Working Through a Helical Minibinder Against an RNase III Domain Protein

The target is an RNase III domain-containing protein from the fungus Rachicladosporium, possibly one domain of a longer chain. Enzymes of the RNase III family cut double-stranded RNA.

Target sequence: MNHYSEIWQAFMMKRAAQDHVERDFGYRFKSKALLAQALDASGMGQADGNKRLALLGDKMAAAVVTAEWYMSGAPRASADRLIQAQSDADLAATTRSIDLVDIITFNPGLSKRQALASAKTLANALEAILGAIYIDSGNDLNAVKAALESLSIPTSPSDAGE

The binder is a 71-residue minibinder made of helices.

Starting design: NVEELVKKVKKLLERVRKKLGGKGPDLVEQQKDYFEEIAEAARSDSPSRESAISDLKDLEEFFKELLKAMQ

Predicted complex (target, then binder):
Amino acid sequence: MNHYSEIWQAFMMKRAAQDHVERDFGYRFKSKALLAQALDASGMGQADGNKRLALLGDKMAAAVVTAEWYMSGAPRASADRLIQAQSDADLAATTRSIDLVDIITFNPGLSKRQALASAKTLANALEAILGAIYIDSGNDLNAVKAALESLSIPTSPSDAGE
Amino acid sequence: NVEELVKKVKKLLERVRKKLGGKGPDLVEQQKDYFEEIAEAARSDSPSRESAISDLKDLEEFFKELLKAMQ
Repeated sequence: MNHYSEIWQAFMMKRAAQDHVERDFGYRFKSKALLAQALDASGMGQADGNKRLALLGDKMAAAVVTAEWYMSGAPRASADRLIQAQSDADLAATTRSIDLVDIITFNPGLSKRQALASAKTLANALEAILGAIYIDSGNDLNAVKAALESLSIPTSPSDAGE
Repeated sequence: NVEELVKKVKKLLERVRKKLGGKGPDLVEQQKDYFEEIAEAARSDSPSRESAISDLKDLEEFFKELLKAMQ
């Protein structure tokens, strides 16, 4: 039973992480490995961890709101506000509010309090999941837009007070 | 192809159930309910079809790993 219990628990943990992301981002991954990479903030494993996915997600989230702004005809100030709503501070607050920290793989030397204090690490994890959604969906910006909407992150000028 | 995967996973589930011999019956029933849910999704034409197929493959590997550990 000890060996069976470990296998069983690892599977249930993997399933729970997928269920958390589906609930909060409105997206169910086809590639479990890609999701695991997005959740890897450890710095102990793969050289890049989630950092390349975070860069991609940052740019794809900005592209979503920039495209919406352009098509709306709203003033430049609306675009600035939409991008500002994607600051590290705002994204970290969202990460905390949805308890995403419960499924992020942190450096094993960090306490939970230390992990929660790093706005950059928390923002990167959220952005990495958005980048992974973009890749897993087949480069679908509409999947990224839907994820931003599920997170209540503004995507249109009217959401930004225009 | 989906039906072949569903049949394979069902066979593996039954082998796990027999090997456990009634030990942890709630755990086996929970996995049976999960399997039926994702099998239904994998047969559908819904947007969840592809992720459900991936979930069936994960469940296949999980059961294979359990059976290997029970040898």

Everything here, structures and outcomes alike, is computed, so each binding effect is a prediction and not a measurement.

The starting design lays its second and third helices on the target. Near the end of helix 3, binder Phe62, Leu66, Ala69 and Met70 cover a greasy, aromatic patch that includes target Tyr4, Ile7, Trp8 and Phe11. Binder Leu27 and Gln31, on helix 2, also rest on target Trp8, while binder Tyr34 lies against target Arg15. At the start of helix 3 the character changes: binder Glu50, Asp55 and Asp58 pair their negative charges with target Arg28, Lys30 and Lys32, and binder Ser54 hydrogen-bonds nearby.

Each problem below applies its edits to the parent sequence, meaning the best design so far. Try to answer before reading the solution.

Problem: Compare the Tyr34 to Glu, Asp58 to Lys variant with the parent sequence: which is predicted to bind the target more tightly?

Solution: The parent sequence, by a large predicted margin, so it stays. On helix 2, Tyr34 lies against target Arg15; on helix 3, Asp58 forms a salt bridge with target Lys32. The edited complex has no reliable modelled arrangement, so its new contacts can't be read. One likely factor is that Lys58 puts a positive charge where target Lys32 already has one.

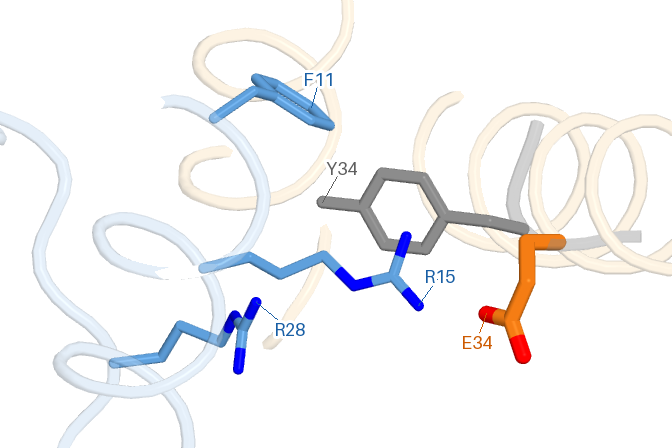
Close-up of Tyr34 to Glu near target Phe11, Arg15 and Arg28, with the variant laid onto the earlier pose; old side chain gray, new one orange, target residues blue. In every panel, a dashed line is a polar contact in that particular model; only those that persist from model to model count as bonds in the text.

Problem: Would the binder be expected to bind better or worse after Leu27 to Arg and Ser51 to Ala?

Solution: Better, by prediction, and both edits are carried forward. Arg27, on helix 2, still rests on target Trp8, as Leu27 did. At the start of helix 3, Ser51 touches target Arg28, and Ala51 touches both Arg28 and Lys30. Ser51's hydroxyl had no hydrogen bond to the target, so perhaps little is lost by removing it. The pair was tested together, so the credit can't be divided.

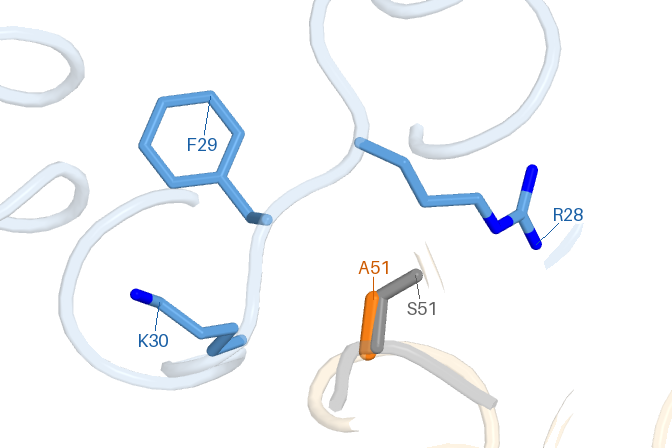
Close-up of Ser51 to Ala beside target Arg28, Phe29 and Lys30.

Problem: After Arg27 to Val and Glu50 to Ala, is the binder predicted to bind the target more or less avidly?

Solution: Much less avidly, it seems, and the parent sequence is kept. Arg27 covers target Trp8 from helix 2, while Glu50, on helix 3, holds target Lys30 through a salt bridge. The model finds no dependable placement for the edited binder. Alanine has no charge to offer Lys30, which probably contributes, though the edit at position 27 may matter as well.

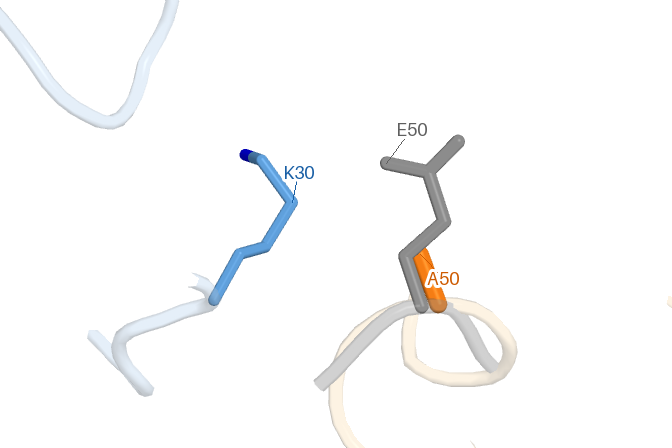
Close-up of Glu50 to Ala beside target Lys30.

Problem: Is predicted binding to the target enhanced by the Gln31 to Glu, Phe62 to Tyr variant?

Solution: No, it is strongly diminished, and neither edit is kept. Gln31 rests on target Trp8 from helix 2. Phe62, on helix 3, sits among target Ile7, Trp8 and Phe11. With both changed, the modelled complex is too uncertain to interpret. Tyrosine keeps the aromatic ring but adds a polar hydroxyl, which may suit this greasy spot poorly; the new charge at position 31 is an equally open suspect.

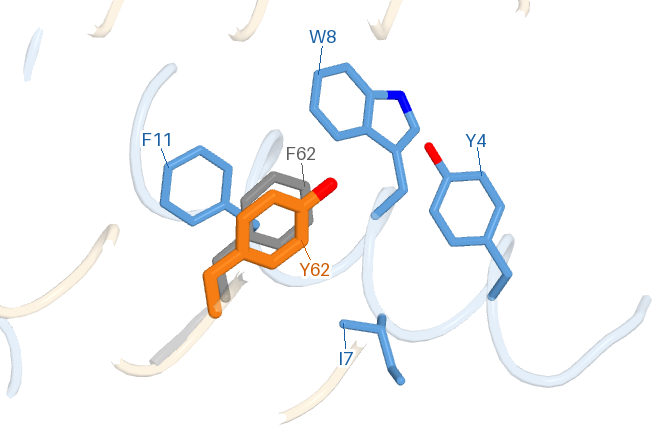
Close-up of Phe62 to Tyr near target Tyr4, Ile7, Trp8 and Phe11.

Problem: Estimate whether Phe62 to Tyr together with Leu66 to Ile improves, impairs or maintains predicted binding.

Solution: Likely impairs it, and by a lot; the parent sequence stands. These two helix 3 residues are neighbours in the greasy patch: Phe62 meets target Ile7, Trp8 and Phe11, and Leu66 meets target Tyr4, Ile7 and Trp8. No trustworthy pose emerges for the variant. Isoleucine is as greasy as leucine but branches differently, so shape may matter here. The design can't say which edit does the harm.

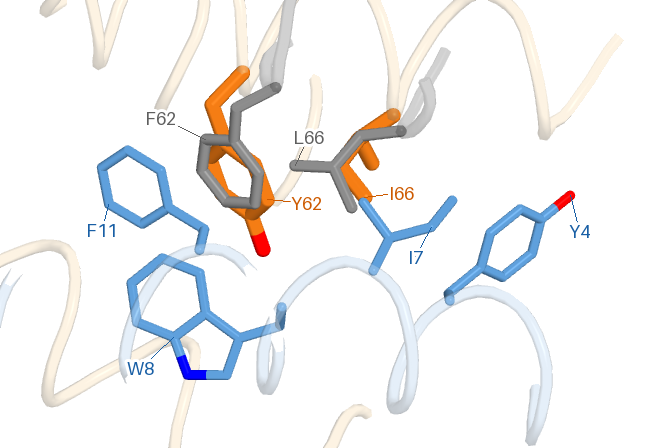
Close-up of Phe62 to Tyr and Leu66 to Ile near target Tyr4, Ile7, Trp8 and Phe11.

Problem: Compare the Tyr34 to Pro, Asp55 to Arg variant with the parent sequence: which is predicted to bind more tightly?

Solution: The parent sequence does, with a wide predicted gap, and it remains in place. Asp55, on helix 3, forms salt bridges with target Arg28 and Lys32, while Tyr34 on helix 2 touches target Arg15. The variant's position on the target can't be predicted with confidence. Arg55 would bring a positive charge to two positive residues, a probable source of repulsion, but Pro34 is changed too and could be at fault.

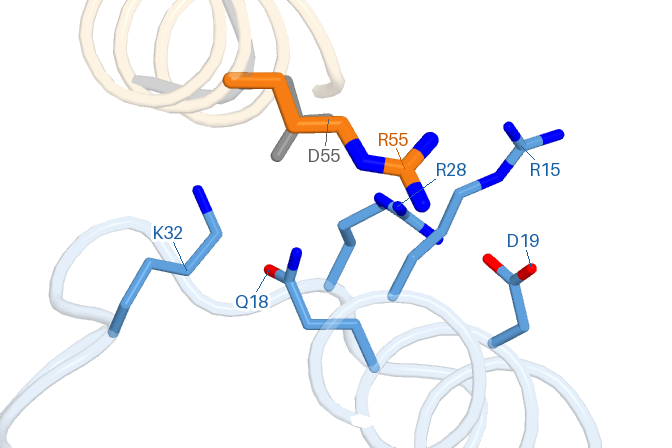
Close-up of Asp55 to Arg near target Arg15, Gln18, Asp19, Arg28 and Lys32, with the variant laid onto the earlier pose.

Problem: Would the binder be predicted to bind better or worse after Val28 to Thr and Glu50 to Asp?

Solution: Worse, apparently, so the edits are dropped. This time the binder is modelled in a shifted position. Val28 on helix 2 only grazes target Trp8, and Thr28 only grazes target Tyr4. Asp50 has no lasting contact, so the salt bridge to target Lys30 is gone. Arg27 leaves target Trp8, and Ser54 loses its bond to the backbone of Lys30. Gln31 gains a hydrogen bond to target Tyr4, and Tyr34 moves onto Trp8, without making up the difference. Aspartate's shorter reach may be part of the reason.

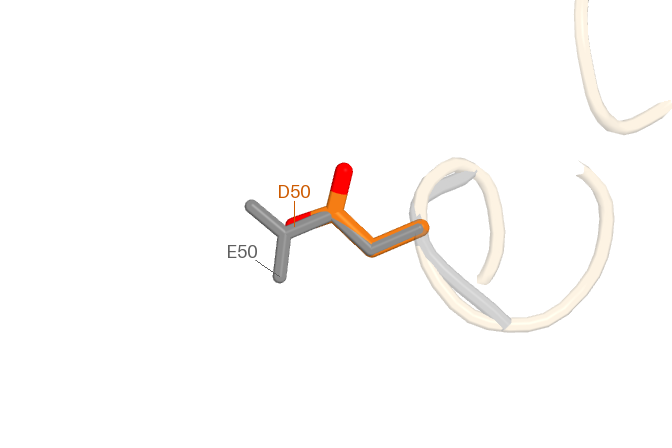
Close-up of Glu50 to Asp, with the old binder laid onto the new pose; no target residue is close enough to be drawn.

Problem: After Glu36 to Asp and Phe62 to Leu, is the binder predicted to bind more or less avidly?

Solution: Less avidly, it seems, and the parent sequence is retained. Position 36, on helix 2, has no steady contact with the target before or after. The visible change is at position 62: Phe62 touches target Ile7, Trp8 and Phe11, but Leu62 keeps only Phe11. Leucine is smaller and lacks an aromatic ring, which would fit the thinner contact.

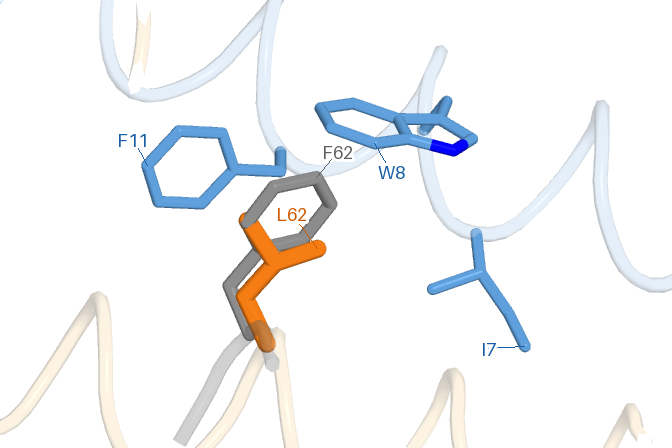
Close-up of Phe62 to Leu beside target Ile7, Trp8 and Phe11.

Problem: Is predicted binding enhanced by the Ser54 to Lys, Leu66 to Ser variant?

Solution: No, it is greatly diminished, and the parent sequence is unchanged. On helix 3, the side chain of Ser54 bonds to the backbone of target Lys30, and Ser54 also hydrogen-bonds to target Lys32. Leu66 covers target Tyr4, Ile7 and Trp8. The edited complex can't be placed reliably. Serine is small and polar, probably a poor replacement for leucine on a greasy surface, but Lys54 can't be cleared of blame.

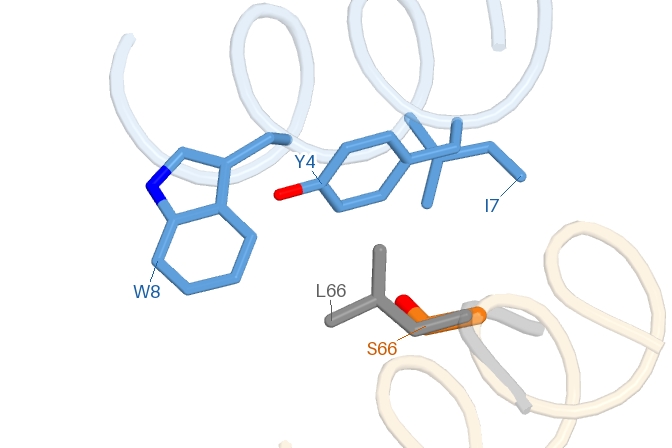
Close-up of Leu66 to Ser near target Tyr4, Ile7 and Trp8, with the variant laid onto the earlier pose.

Problem: Estimate whether Glu50 to Asp with Phe62 to Leu improves, impairs or maintains predicted binding.

Solution: Likely impairs it, so neither edit is adopted. Asp50 still touches target Lys30 but no longer forms the salt bridge that Glu50 makes. Leu62 holds target Trp8 and Phe11 and gives up Ile7. Nearby, Ala69 loses target Tyr4. Both replacements are smaller than the originals, which may explain the looser fit, though their shares can't be separated.

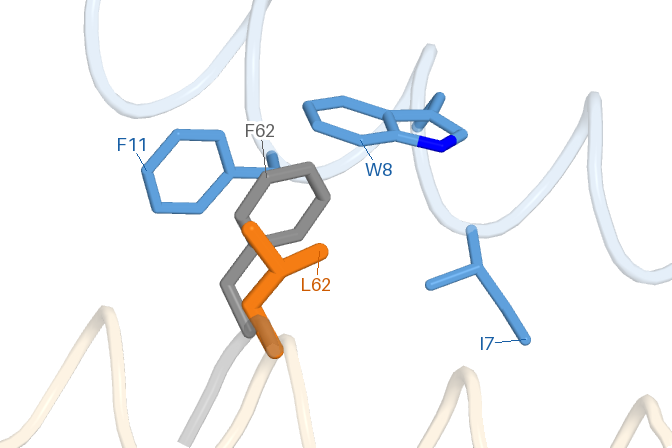
Close-up of Phe62 to Leu beside target Ile7, Trp8 and Phe11.

Problem: Compare the Tyr34 to Asp, Glu65 to Lys variant with the parent sequence: which is predicted to bind the target more tightly?

Solution: The parent sequence, by a large predicted difference, and it carries on. Tyr34 lies on target Arg15 from helix 2, and Glu65 rests against target Ile7 from helix 3. The model can't settle on a binding pose for the variant. An acid near Arg15 might even look attractive on charge alone, so the known contacts don't explain this result.

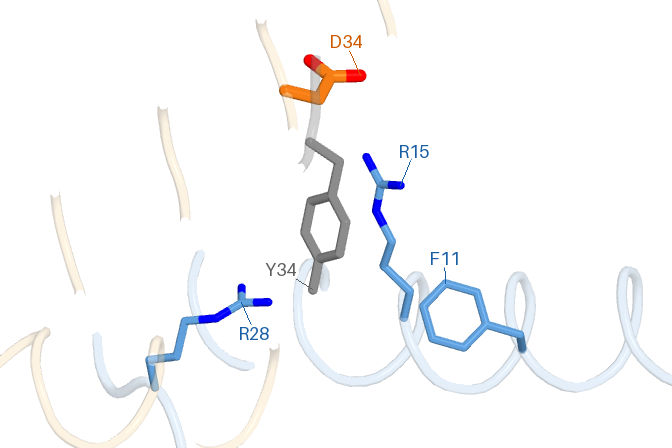
Close-up of Tyr34 to Asp near target Phe11, Arg15 and Arg28, with the variant laid onto the earlier pose.

Problem: Would the binder be predicted to bind better or worse after Asp55 to Glu and Ala69 to Glu?

Solution: Much worse, apparently, and both edits are discarded. Asp55 pairs with target Arg28 and Lys32, and glutamate would keep that negative charge. Ala69, near the end of helix 3, sits against target His3 and Tyr4. No interpretable complex results. Swapping a small, neutral alanine for a larger, charged residue at a close contact is a plausible cause, but this design alone doesn't prove it.

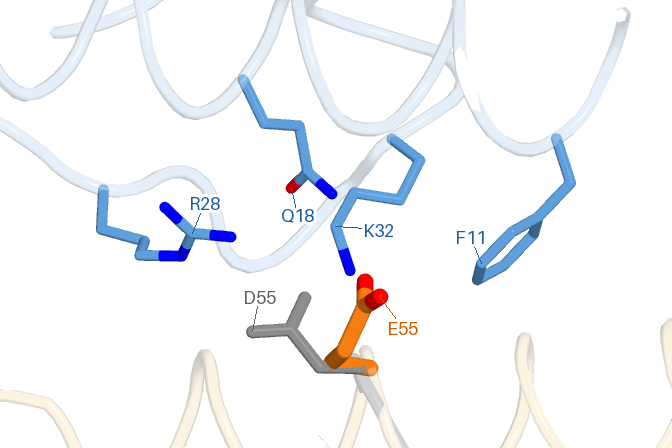
Close-up of Asp55 to Glu near target Phe11, Gln18, Arg28 and Lys32, with the variant laid onto the earlier pose.

Problem: After Arg27 to Met and Phe62 to Gln, is the binder predicted to bind more or less avidly?

Solution: Far less avidly, it seems; the parent sequence holds. Arg27 rests on target Trp8, and Phe62 fills the space by target Ile7, Trp8 and Phe11. The variant's docking is left unresolved. Glutamine is polar and has no ring, so it probably serves that greasy spot badly. The loss of Arg27 may add to the damage.

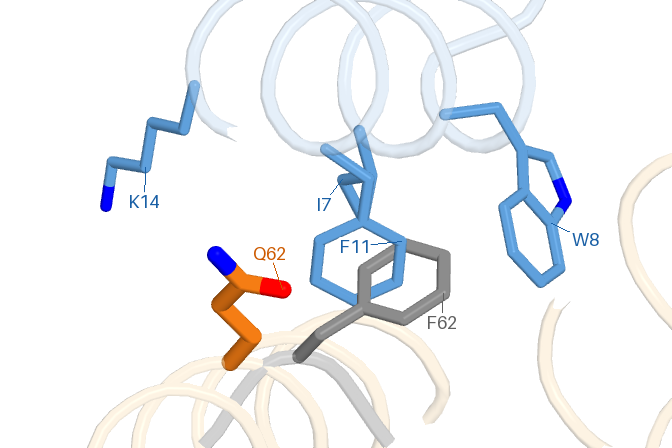
Close-up of Phe62 to Gln near target Ile7, Trp8, Phe11 and Lys14.

Problem: Is predicted binding enhanced by the Glu50 to Asp, Ala51 to Glu variant?

Solution: No, it is sharply diminished, and the parent sequence is kept. Both residues sit at the start of helix 3, with Glu50 bridged to target Lys30 and Ala51 touching target Arg28 and Lys30. The edited pair yields no believable pose. Since a further acid beside two positive residues could be expected to help, the contacts leave this outcome unexplained.

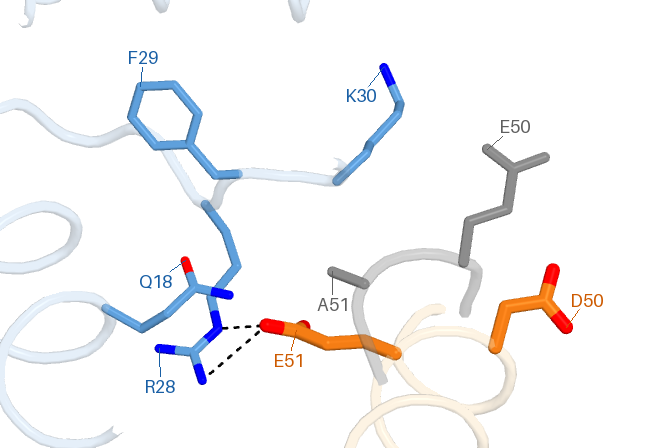
Close-up of Glu50 to Asp and Ala51 to Glu near target Gln18, Arg28, Phe29 and Lys30.

Problem: Estimate whether Asp55 to Ser with Phe62 to Trp improves, impairs or maintains predicted binding.

Solution: Likely impairs it severely, so the parent sequence remains. Asp55 supplies salt bridges to target Arg28 and Lys32, and Phe62 meets target Ile7, Trp8 and Phe11. The variant's interface can't be modelled with any assurance. Serine has no charge with which to keep those salt bridges, a likely weakness; the bulkier Trp62 may also be to blame.

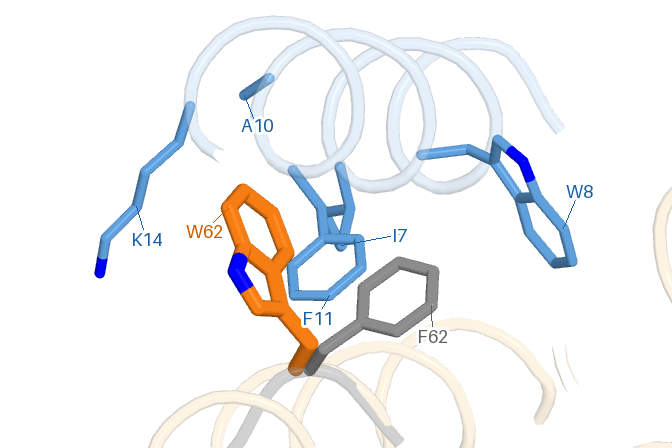
Close-up of Phe62 to Trp near target Ile7, Trp8, Ala10, Phe11 and Lys14, with the variant laid onto the earlier pose.

Problem: Compare the Gly24 to Asp, Tyr34 to Leu variant with the parent sequence: which is predicted to bind more tightly?

Solution: The variant does, by prediction, and both edits join the parent sequence. Gly24, in the loop before helix 2, has no steady contact, whereas Asp24 hydrogen-bonds to target Tyr4. Leu34 only brushes target Phe11 and Arg15. Elsewhere, Arg27 gains a hydrogen bond to target Ser5, Val16 reaches target Trp8, and Asp55 adds a salt bridge to target Arg15. Ser54 and Asp58 each lose their polar link to target Lys32. The new polar contacts may outweigh those losses, but neither edit can be credited alone.

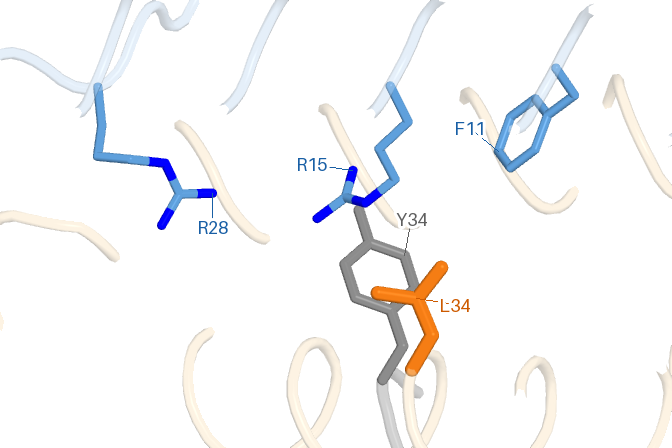
Close-up of Tyr34 to Leu near target Phe11, Arg15 and Arg28.

Problem: Would the binder be predicted to bind better or worse after Glu50 to Asp and Glu65 to Ala?

Solution: Much worse, apparently, and the edits are not kept. Asp50 still touches target Lys30 but without the salt bridge. Glu65, on helix 3, lies against target Ile7, and Ala65 has no steady contact at all. Alanine's short side chain probably can't span the gap. The size of the drop is more than these two modest changes plainly account for.

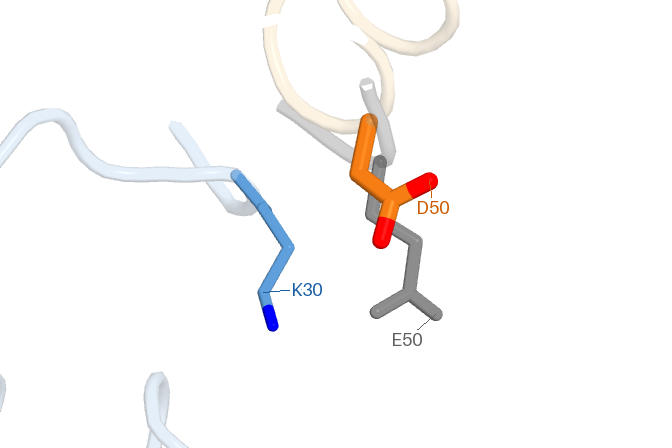
Close-up of Glu50 to Asp beside target Lys30.

Problem: After Asp55 to Glu and Asp58 to Glu, is the binder predicted to bind more or less avidly?

Solution: More avidly, it seems, and both edits are carried forward. Glu55 keeps its salt bridges to target Arg28 and Lys32 and now also lies along Lys32, though it gives up Arg15 and comes near the like charge of target Glu22. Asp58 had been merely grazing target Phe11 and Lys32; Glu58 forms a salt bridge with target Lys14, hydrogen-bonds to target Gln18 and covers Lys32. Glutamate's extra length probably helps it reach these partners. Ala69 loses target Tyr4, a small cost.

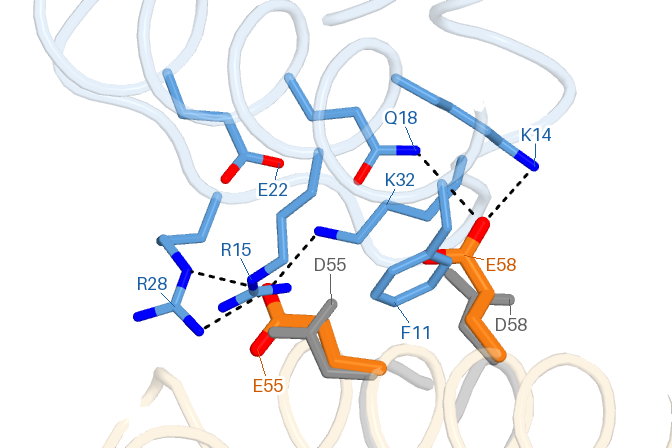
Close-up of Asp55 to Glu and Asp58 to Glu near target Phe11, Lys14, Arg15, Gln18, Glu22, Arg28 and Lys32.

Problem: Is predicted binding enhanced by the Val28 to Phe, Leu66 to Tyr variant?

Solution: No, it is strongly diminished, so the parent sequence stays as it is. Phe28 finds no steady contact. Tyr66 keeps target Tyr4 but loses Ile7 and Trp8, and Leu20 on helix 1 comes away from target Tyr4 and Trp8. There are gains: Gln30 hydrogen-bonds to target Trp8, and Glu37 forms a salt bridge with target Arg15. They don't rescue the prediction. Tyrosine's larger, partly polar side chain may not fit where leucine does.

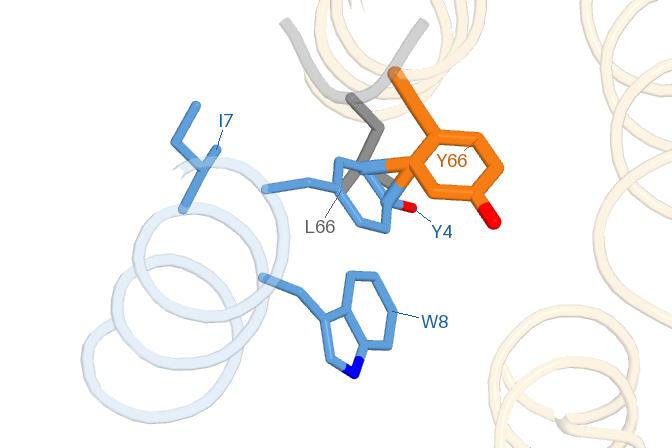
Close-up of Leu66 to Tyr near target Tyr4, Ile7 and Trp8.

The best design overall is therefore the parent sequence as it stood before that last problem. It carries Gly24 to Asp, Leu27 to Arg, Tyr34 to Leu, Ser51 to Ala, Asp55 to Glu and Asp58 to Glu, and is predicted to bind far better than the starting design.

Final design: NVEELVKKVKKLLERVRKKLGGKDPDRVEQQKDLFEEIAEAARSDSPSREAAISELKELEEFFKELLKAMQ

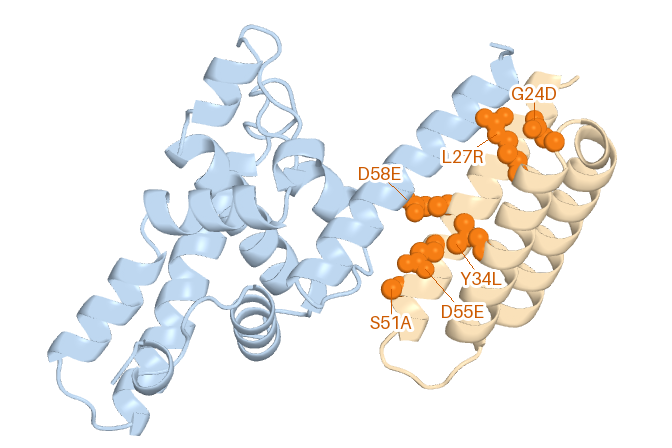
The whole final complex, with the target pale blue, the binder pale orange, and the side chains that differ from the start shown as orange spheres.

What does this target want from a binder? The predictions favor two kinds of surface side by side. Against target Tyr4, Ile7, Trp8 and Phe11, they favor greasy side chains of the right size. Phe62 is central: tyrosine, leucine, glutamine and tryptophan there all appear in weaker designs, though always with a second edit. Leu66 looks similarly demanding, since isoleucine, serine and tyrosine all accompany large losses. Leu20, Leu59 and Met70 add greasy contacts but were never edited. Ala69 is best left small, with some doubt, because its only replacement, glutamate, was tested in a pair.

Against target Lys14, Arg28, Lys30 and Lys32, the predictions favor acids. Glutamate suits position 50; aspartate there loses the salt bridge every time, and alanine fares no better. Positions 55 and 58 call for a negative charge, with glutamate in both giving the best result, while arginine or serine at 55 and lysine at 58 belong to failed pairs. More acid is not always better, as Glu51 suggests; Ala51 is the safer choice. Ser54 is worth keeping for its bond to the backbone of target Lys30.

On the helix 2 side, Asp24 and Arg27 offer hydrogen bonds to target Tyr4 and Ser5, and Arg27 also covers Trp8; valine and methionine at 27 occur only in much weaker designs. Leu34 is acceptable alongside Asp24, whereas glutamate, aspartate and proline at 34 all sit in failed pairs. Because every design changed two residues at once, these preferences are best read as strong hints, to be checked one edit at a time.